# Shaping a Minibinder Against a Ferredoxin

## The interface at the start

The starting design is a helical minibinder of 71 residues: QSKERRKLLQKLYISAGAIAFNMGFSEETAKSLLDSFRDKNIESFKNVSKENFKAMLADFQKELEAFKASQ

Its target is a ferredoxin from Hyphomonadaceae, or possibly one domain of it: MAYRIHIHRRSTHWAKPSEGNITLDEVKALALKYPYLDFVEREERVGIGQCCGGKVCWTDDNILMGFQFAEGQLTADYVDDETVCRALYLAGLLKAKVQGDEGEFYRAGADGVEHYKS

Computed backbone of the complex, before any changes:
């Protein structure tokens, strides 16, 4: 099972959307404001239907390394120290937190990224 | 070479921003402090490498700490 990280405004990434959402408009605004960010619109399959969404990625990076927007959160499938650092940067711009599938939260320091429990 | 240096520089800006946000700085303050840091360390930024990368981040974090202490 793939390990993922999530950028969100809730107490945990699996909490109810009513605790806080990042909006699609906010994500699109980031891509318009910062020339090194792009928002690539993509149709997402949810059960039987399709839904609107997309990925936030750096303009010179592979879209597979991007952050998929869904249900008020951004999620990355490919996780390494660089991806976590990029997630922390985006989270800072969005006043959000970065959390992994095991419940750990991340933060950045000069020696690299580290995780903690809140 | 030039492309590799530009990628390292981008990674440096991303890492520096993430550190500043972790310390509670706003986007505007973080950018202002990073711009000031770059202006004082022009040669290091021009010659960013894997060897000086962590040291530059450590120096920036130290400046963030000093700024926070002065508030």
């Amino acid at each position: 099972m793939a390990y993922r990280i999530h950028i969100h405004r809730r107490s945990t990434h699996w909490a109810k959307p009513s605790e806080g959402n990042i909006t699609l408009d906010e994500v699109k605004a980031l891509a318009l404001k910062y020339p090194y960010l792009d928002f690539v619109e993509r149709e997402e399959r949810v059960g039987i239907g399709q839904c609107c969404g997309g990925k936030v990625c750096w303009t010179d990076d592979n879209i597979l390394m991007g952050f998929q927007f869904a249900e008020g959160q951004l999620t990355a499938d490919y996780v390494d120290d660089e991806t976590v650092c990029r997630a922390l940067y985006l989270a800072g711009l969005l006043k959000a937190k970065v959390q992994g599938d095991e419940g750990e939260f991340y933060r950045a320091g000069a020696d690299g990224v580290e995780h903690y429990k809140s | 070479q030039s492309k590799e240096r530009r990628k390292l520089l981008q990674k440096l800006y991303i890492s520096a921003g993430a550190i500043a946000f972790n310390m509670g700085f706003s986007e505007e303050t973080a950018k202002s402090l990073l711009d000031s840091f770059r202006d004082k360390n022009i040669e290091s930024f021009k010659n960013v490498s894997k060897e000086n990368f962590k040291a530059m981040l450590a120096d920036f974090q130290k400046e963030l700490e000093a700024f926070k202490a002065s508030q």

All structures and binding outcomes here are computed predictions, not measurements.

The binder's first helix supplies most of the interface. Its Ile14, Ala18 and Phe21 lie against a largely nonpolar target surface that includes Trp58, Cys85, Leu88, Tyr89 and Leu93, while its Ile19 and Asn22 meet a target strand around Ala108. From the binder's second helix, Glu27 reaches target Lys33 and Tyr34. From the fourth, Leu57 and Gln61 meet a target loop at Ala110.

## The edges of the site

Binder Gln10 grazes target Tyr36, Trp58, Asp60 and Arg86, and binder Leu57 rests on target Ala110. Which way does predicted affinity move with Q10K and L57V together?

Sharply downward, so the starting design stays. Lys10 forms a salt bridge with target Asp60 but sits near the like charge of Arg86. Val57 still meets Ala110, and binder Asn22 loses its hydrogen bond to the backbone of target Ala108. Charge repulsion may contribute, though this step cannot separate the changes.

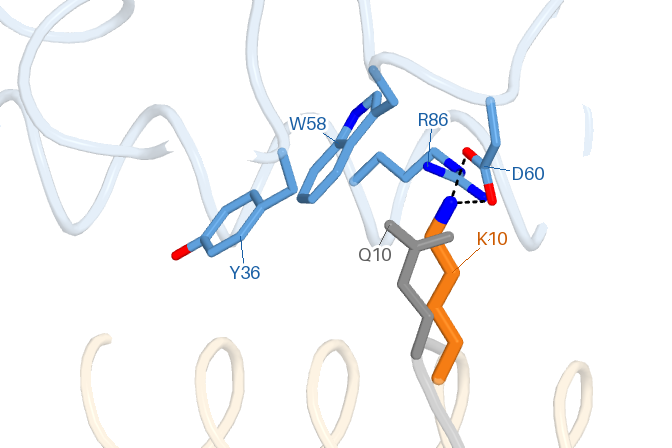
Q10K is shown beside target Tyr36, Trp58, Asp60 and Arg86, with the old side chain gray, the new one orange and target residues blue. Each close-up shows one of several predicted models, with close polar atoms joined by dashes; only those that persist from model to model count as bonds in the text.

Binder Lys54 lightly brushes target Ala110 and Asp111, near where binder Leu57 sits. What is the likely effect of K54D with L57F?

Likely a large loss in binding, and the pair is dropped. No reliable bound arrangement emerges. The aspartate might repel Asp111, or the phenylalanine might crowd the loop.

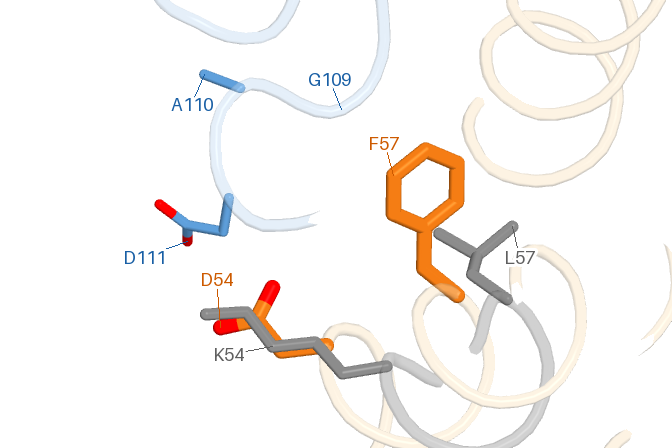
K54D and L57F are shown with target Gly109, Ala110 and Asp111.

Binder Ser15 just reaches target Cys85. Binder Glu27 makes a salt bridge to target Lys33, hydrogen-bonds to Tyr34 and leans on Leu93. Would you agree that S15R with E27D makes a better binder?

Agreed, it is predicted to bind better, and both changes carry forward. Arg15 lies against Cys85, and Asp27 keeps the glutamate's contacts. Binder Gln10 gains a hydrogen bond to target Arg86, while binder Asn22 loses its bond to Ala108. Arginine's longer reach may improve packing, but neither change is tested alone.

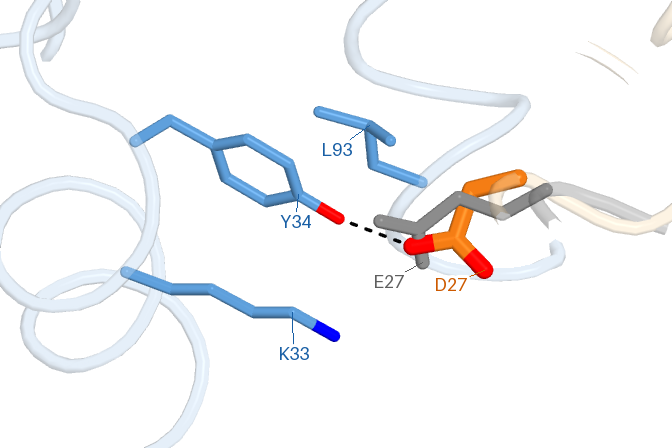
E27D is shown with target Lys33, Tyr34 and Leu93.

## The surface around target Tyr89

Binder Ile14 nestles among target Trp58, Cys85, Arg86 and Tyr89. Does I14S raise binding?

It doesn't; predicted binding falls far below that of the best design so far, and the change is discarded. The variant cannot be placed with confidence. Small, polar serine probably leaves bare the surface that isoleucine covers.

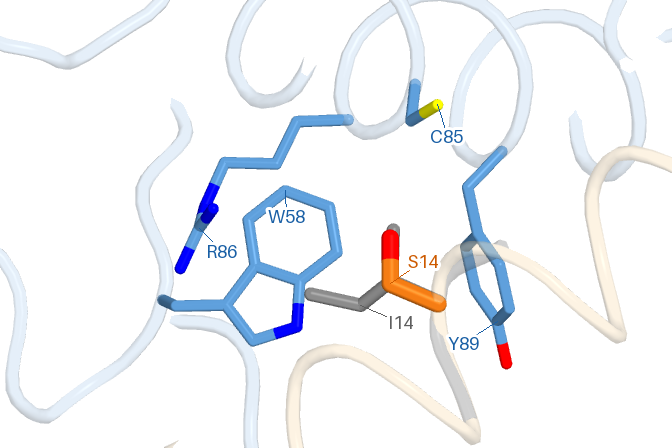
I14S, laid onto the earlier design's pose, is shown with target Trp58, Cys85, Arg86 and Tyr89.

Binder Tyr13 only skims target Tyr89. With Y13F, does the binder become less sticky?

No, it is modelled as about equally sticky, and Tyr13 stays. Phe13 skims the same ring, which suggests the hydroxyl matters little. The hydrogen bond from binder Gln10 to target Arg86 disappears at no evident cost.

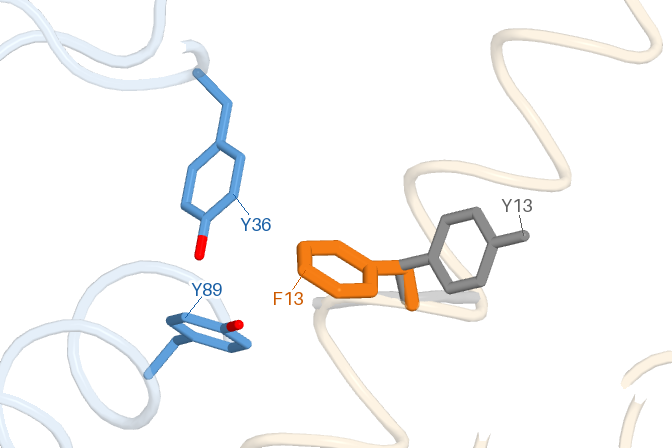
Y13F is shown with target Tyr36 and Tyr89.

I14E puts glutamate where binder Ile14 meets target Trp58, Cys85, Arg86 and Tyr89. In which direction does computed affinity move?

Far downward, so isoleucine remains. The bound position becomes uncertain. Although Arg86 offers an opposite charge, burying a carboxylate among aromatic rings probably costs more than that pairing could return.

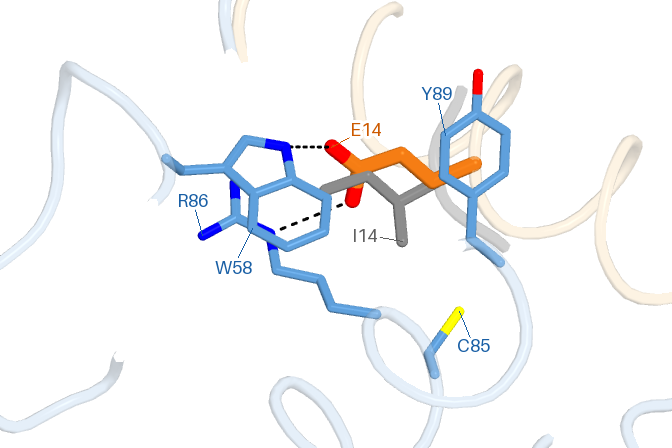
I14E is shown among target Trp58, Cys85, Arg86 and Tyr89.

Binder Phe21 lies across target Tyr89, Gly92 and Leu93. What is F21Q likely to do?

It likely causes a large loss in binding and is not kept. No dependable complex is predicted. Having no side chain, Gly92 leaves room for a flat ring against the target helix, and flexible, polar glutamine is presumably a poor substitute.

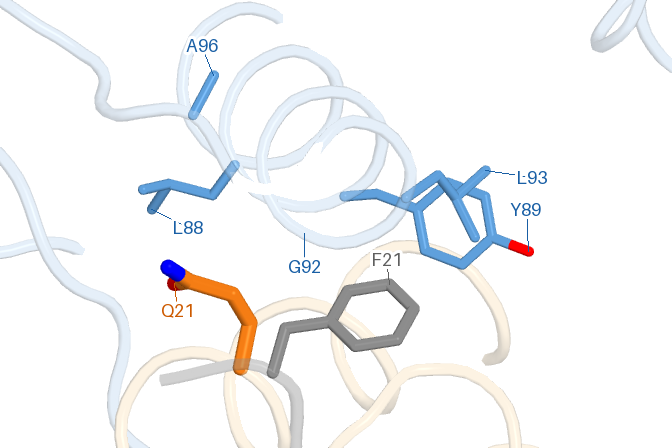
F21Q is shown with target Leu88, Tyr89, Gly92 and Leu93.

## The target's Ala110 loop and the helix bearing Glu82 and Leu88

Binder Leu57 sits against target Ala110. Suppose someone claims that L57Y improves on the best design so far. Do you agree?

Disagree; it is predicted to bind far worse and is set aside. Its placement is unresolved. Both aromatic residues tried here appear in much poorer variants, suggesting limited room beside the loop.

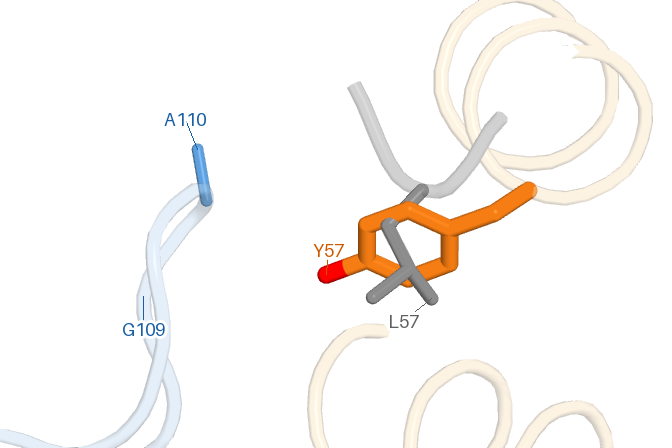
L57Y is shown with target Gly109 and Ala110.

Binder Lys7 has no lasting target contact, while binder Lys11 lies along target Glu82 and forms a salt bridge with it. Do K7I and K11F together raise binding?

They don't; they lower predicted binding greatly, and both lysines stay. Ile7 finds no steady partner either. Phe11 touches Glu82 but cannot pair with its charge, and binder Ile14 loses contact with target Tyr89. The disturbed packing or the reduced positive charge could be responsible.

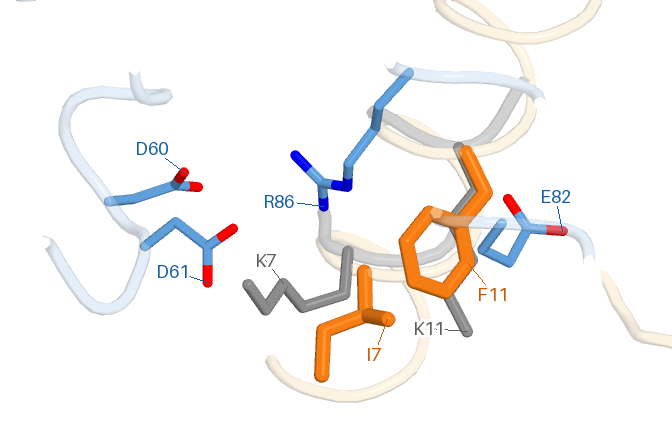
K7I and K11F are shown with target Asp60, Asp61, Glu82 and Arg86.

Binder Ala18 tucks against target Leu88, and binder Phe21 covers target Tyr89, Gly92 and Leu93. Do A18E and F21L make the binder less sticky?

Yes, far less sticky in the prediction, so neither is retained. There is no trustworthy arrangement to inspect. A charge beside Leu88 and the loss of the ring are both plausible causes.

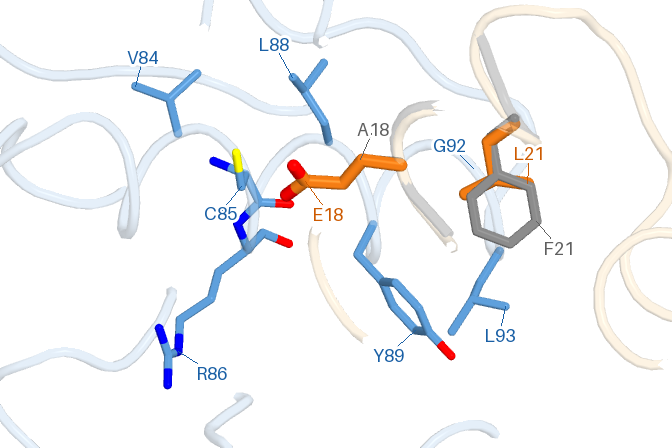
A18E and F21L, laid onto the earlier design's pose, are shown with target Leu88, Tyr89, Gly92 and Leu93.

L57V alone shortens the binder leucine that rests on target Ala110. Which way does predicted affinity go?

Upward, and this becomes the best design so far. Val57 keeps the Ala110 contact. Binder Arg15 gains a salt bridge to target Glu82 and a hydrogen bond to the backbone of target Gly109. Meanwhile, binder Lys11 gives up its bridge to Glu82, and binder Gln61 its bond to the Ala110 backbone. The smaller side chain may let the binder settle in a way that suits Arg15. This also casts suspicion on Q10K in the first step, although the surrounding sequence differs.

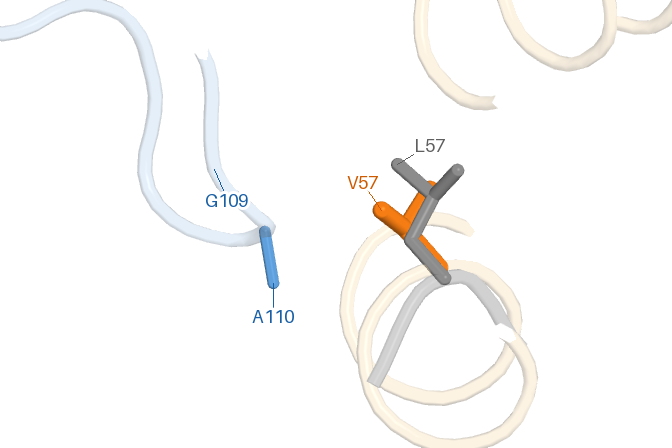
L57V is shown with target Gly109 and Ala110.

Binder Ala18 contacts target Leu88, and binder Ala58 grazes target Ala110. What is the likely effect of A18L with A58I?

Likely a steep loss in binding, so both alanines remain. The binder finds no well-defined position. Either larger side chain could hold the surfaces apart, even though both are nonpolar.

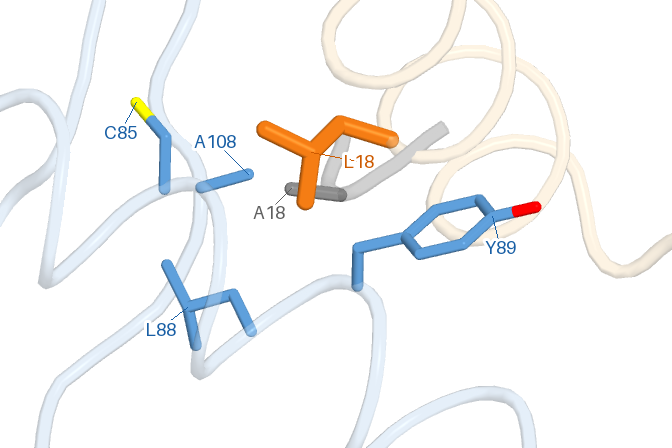
A18L is shown with target Cys85, Leu88, Tyr89 and Ala108.

A58S adds a hydroxyl where binder Ala58 just reaches target Ala110. Is it fair to call this variant a better binder?

No, it is predicted to be about equal and is not adopted. Ser58 makes the same glancing contact, so this position seems to tolerate a small polar group.

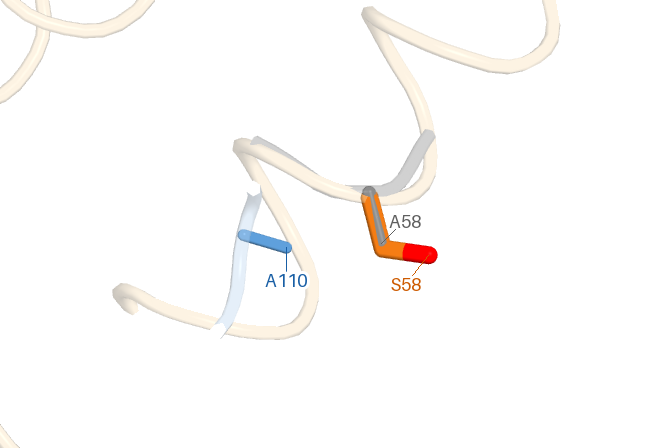
A58S is shown beside target Ala110.

## Between target Cys85 and the Gly109 strand

Binder Ile14 sits among target Trp58, Cys85, Arg86 and Tyr89, and binder Arg15 engages target Glu82, Cys85 and Gly109. Does I14E with R15Q raise binding?

It doesn't; computed binding drops heavily, and the pair is rejected. No clear binding mode emerges. I14E is already very damaging alone, so this step says little about glutamine at position 15.

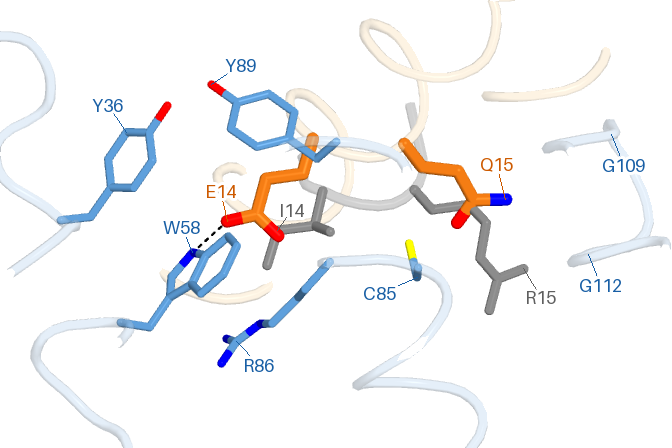
I14E and R15Q are shown with target Trp58, Cys85, Arg86, Tyr89 and Gly109.

I14P and R15F replace the same binder residues, both neighbors of target Cys85. Does the binder become less sticky?

Yes, it is expected to be much less sticky, and neither change survives. Its position on the target is again doubtful. Proline may distort the first helix, while phenylalanine cannot make arginine's polar contacts.

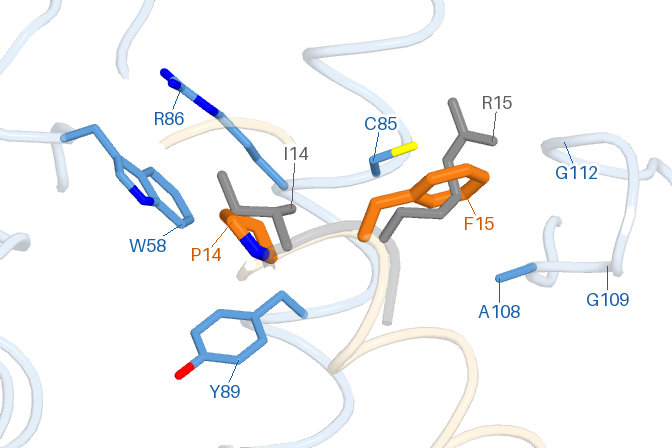
I14P and R15F are shown with target Trp58, Cys85, Arg86, Tyr89 and Gly109.

Binder Ala18 meets target Leu88, and binder Ile19 lies on target Ala108 and Gly109. Where does modelled affinity move with A18G and I19Y?

Steeply downward, so both are left behind. The complex is too uncertain to read. Glycine removes a packing methyl group and tends to loosen helices, and tyrosine may be too bulky against the strand.

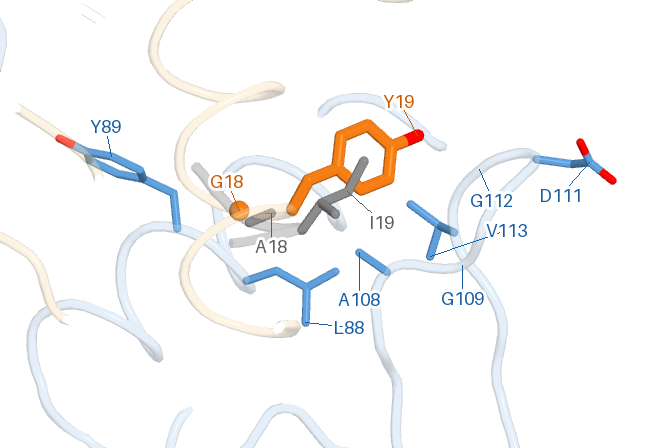
A18G and I19Y are shown with target Leu88, Tyr89, Ala108 and Gly109.

Binder Val57 touches target Ala110. What is the likely effect of V57A?

Likely no real change in binding, and valine stays. Ala57 still reaches Ala110, and binder Gln61 regains its hydrogen bond to that residue's backbone. A small nonpolar side chain appears sufficient here.

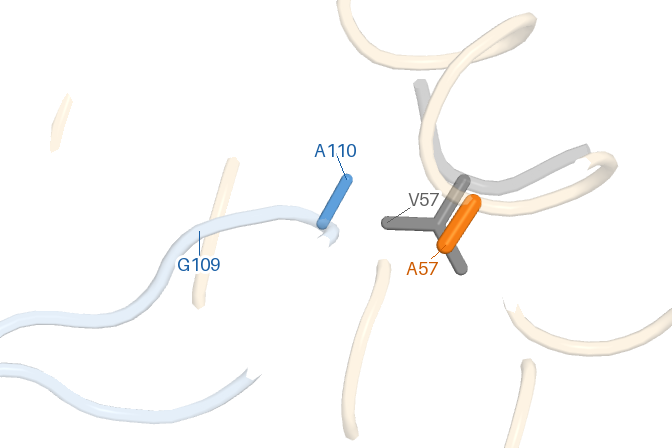
V57A is shown with target Gly109 and Ala110.

Binder Arg15 pairs with target Glu82, lies on Cys85 and bonds to the Gly109 backbone. Binder Lys54 now rests against target Ala110 and Asp111, forming a salt bridge with the latter. Would you agree that R15V with K54R binds better?

Disagree; it is predicted to bind far worse and is not kept. Arg54 preserves the lysine's contacts, whereas Val15 touches target Cys85 and Gly112 without arginine's polar bonds. Binder Gln10, Lys11 and Asn22 also lose their respective interactions with target Arg86, Glu82 and Arg107. R15V is the likelier cause, though it is not isolated.

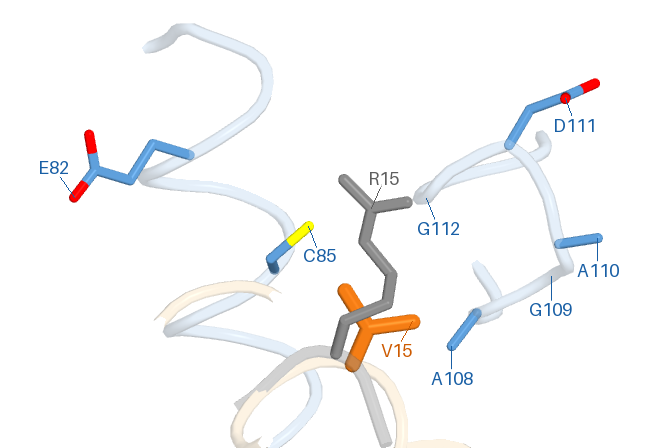
R15V is shown with target Glu82, Cys85, Gly109 and Gly112.

## The whole interface

The best design overall carries S15R, E27D and L57V: QSKERRKLLQKLYIRAGAIAFNMGFSDETAKSLLDSFRDKNIESFKNVSKENFKAMVADFQKELEAFKASQ

It is predicted to bind far better than the starting design, and its interface is modelled with confidence.

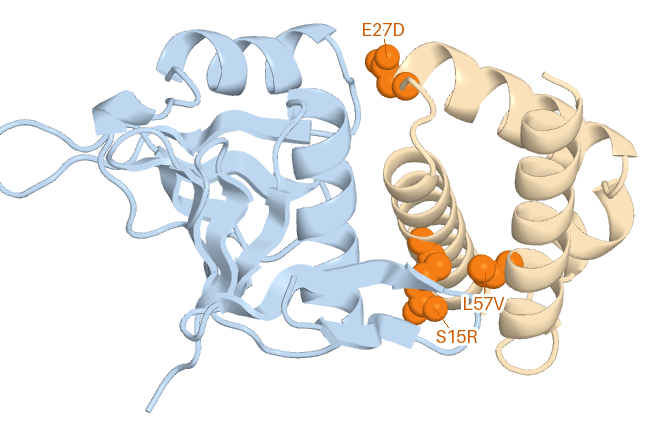
The final complex is shown with the target pale blue, the binder pale orange and side chains that differ from the start as orange spheres.

The predictions favor a nonpolar center on the binder's first helix: isoleucine at 14 against target Trp58 and Tyr89, and phenylalanine at 21 over target Gly92 and Leu93. They also favor keeping binder Ala18 and Ile19, although that evidence comes only from paired changes.

Around this center, they favor arginine at binder position 15, reaching target Glu82 and Gly109, and valine or alanine at 57 against target Ala110. In the best design, binder Asp27 hydrogen-bonds to target Tyr34, Gln10 bonds to target Arg86, and the lysines at 11 and 54 face the target's acidic Glu82 and Asp111.

The predictions most clearly disfavor polar replacements at binder positions 14 and 21 and a large ring at 57. More tentatively, they argue against positive charge at 10, extra bulk at 18, 19 or 58, loss of positive charge at 11, 15 or 54, and new proline or glycine in the first helix.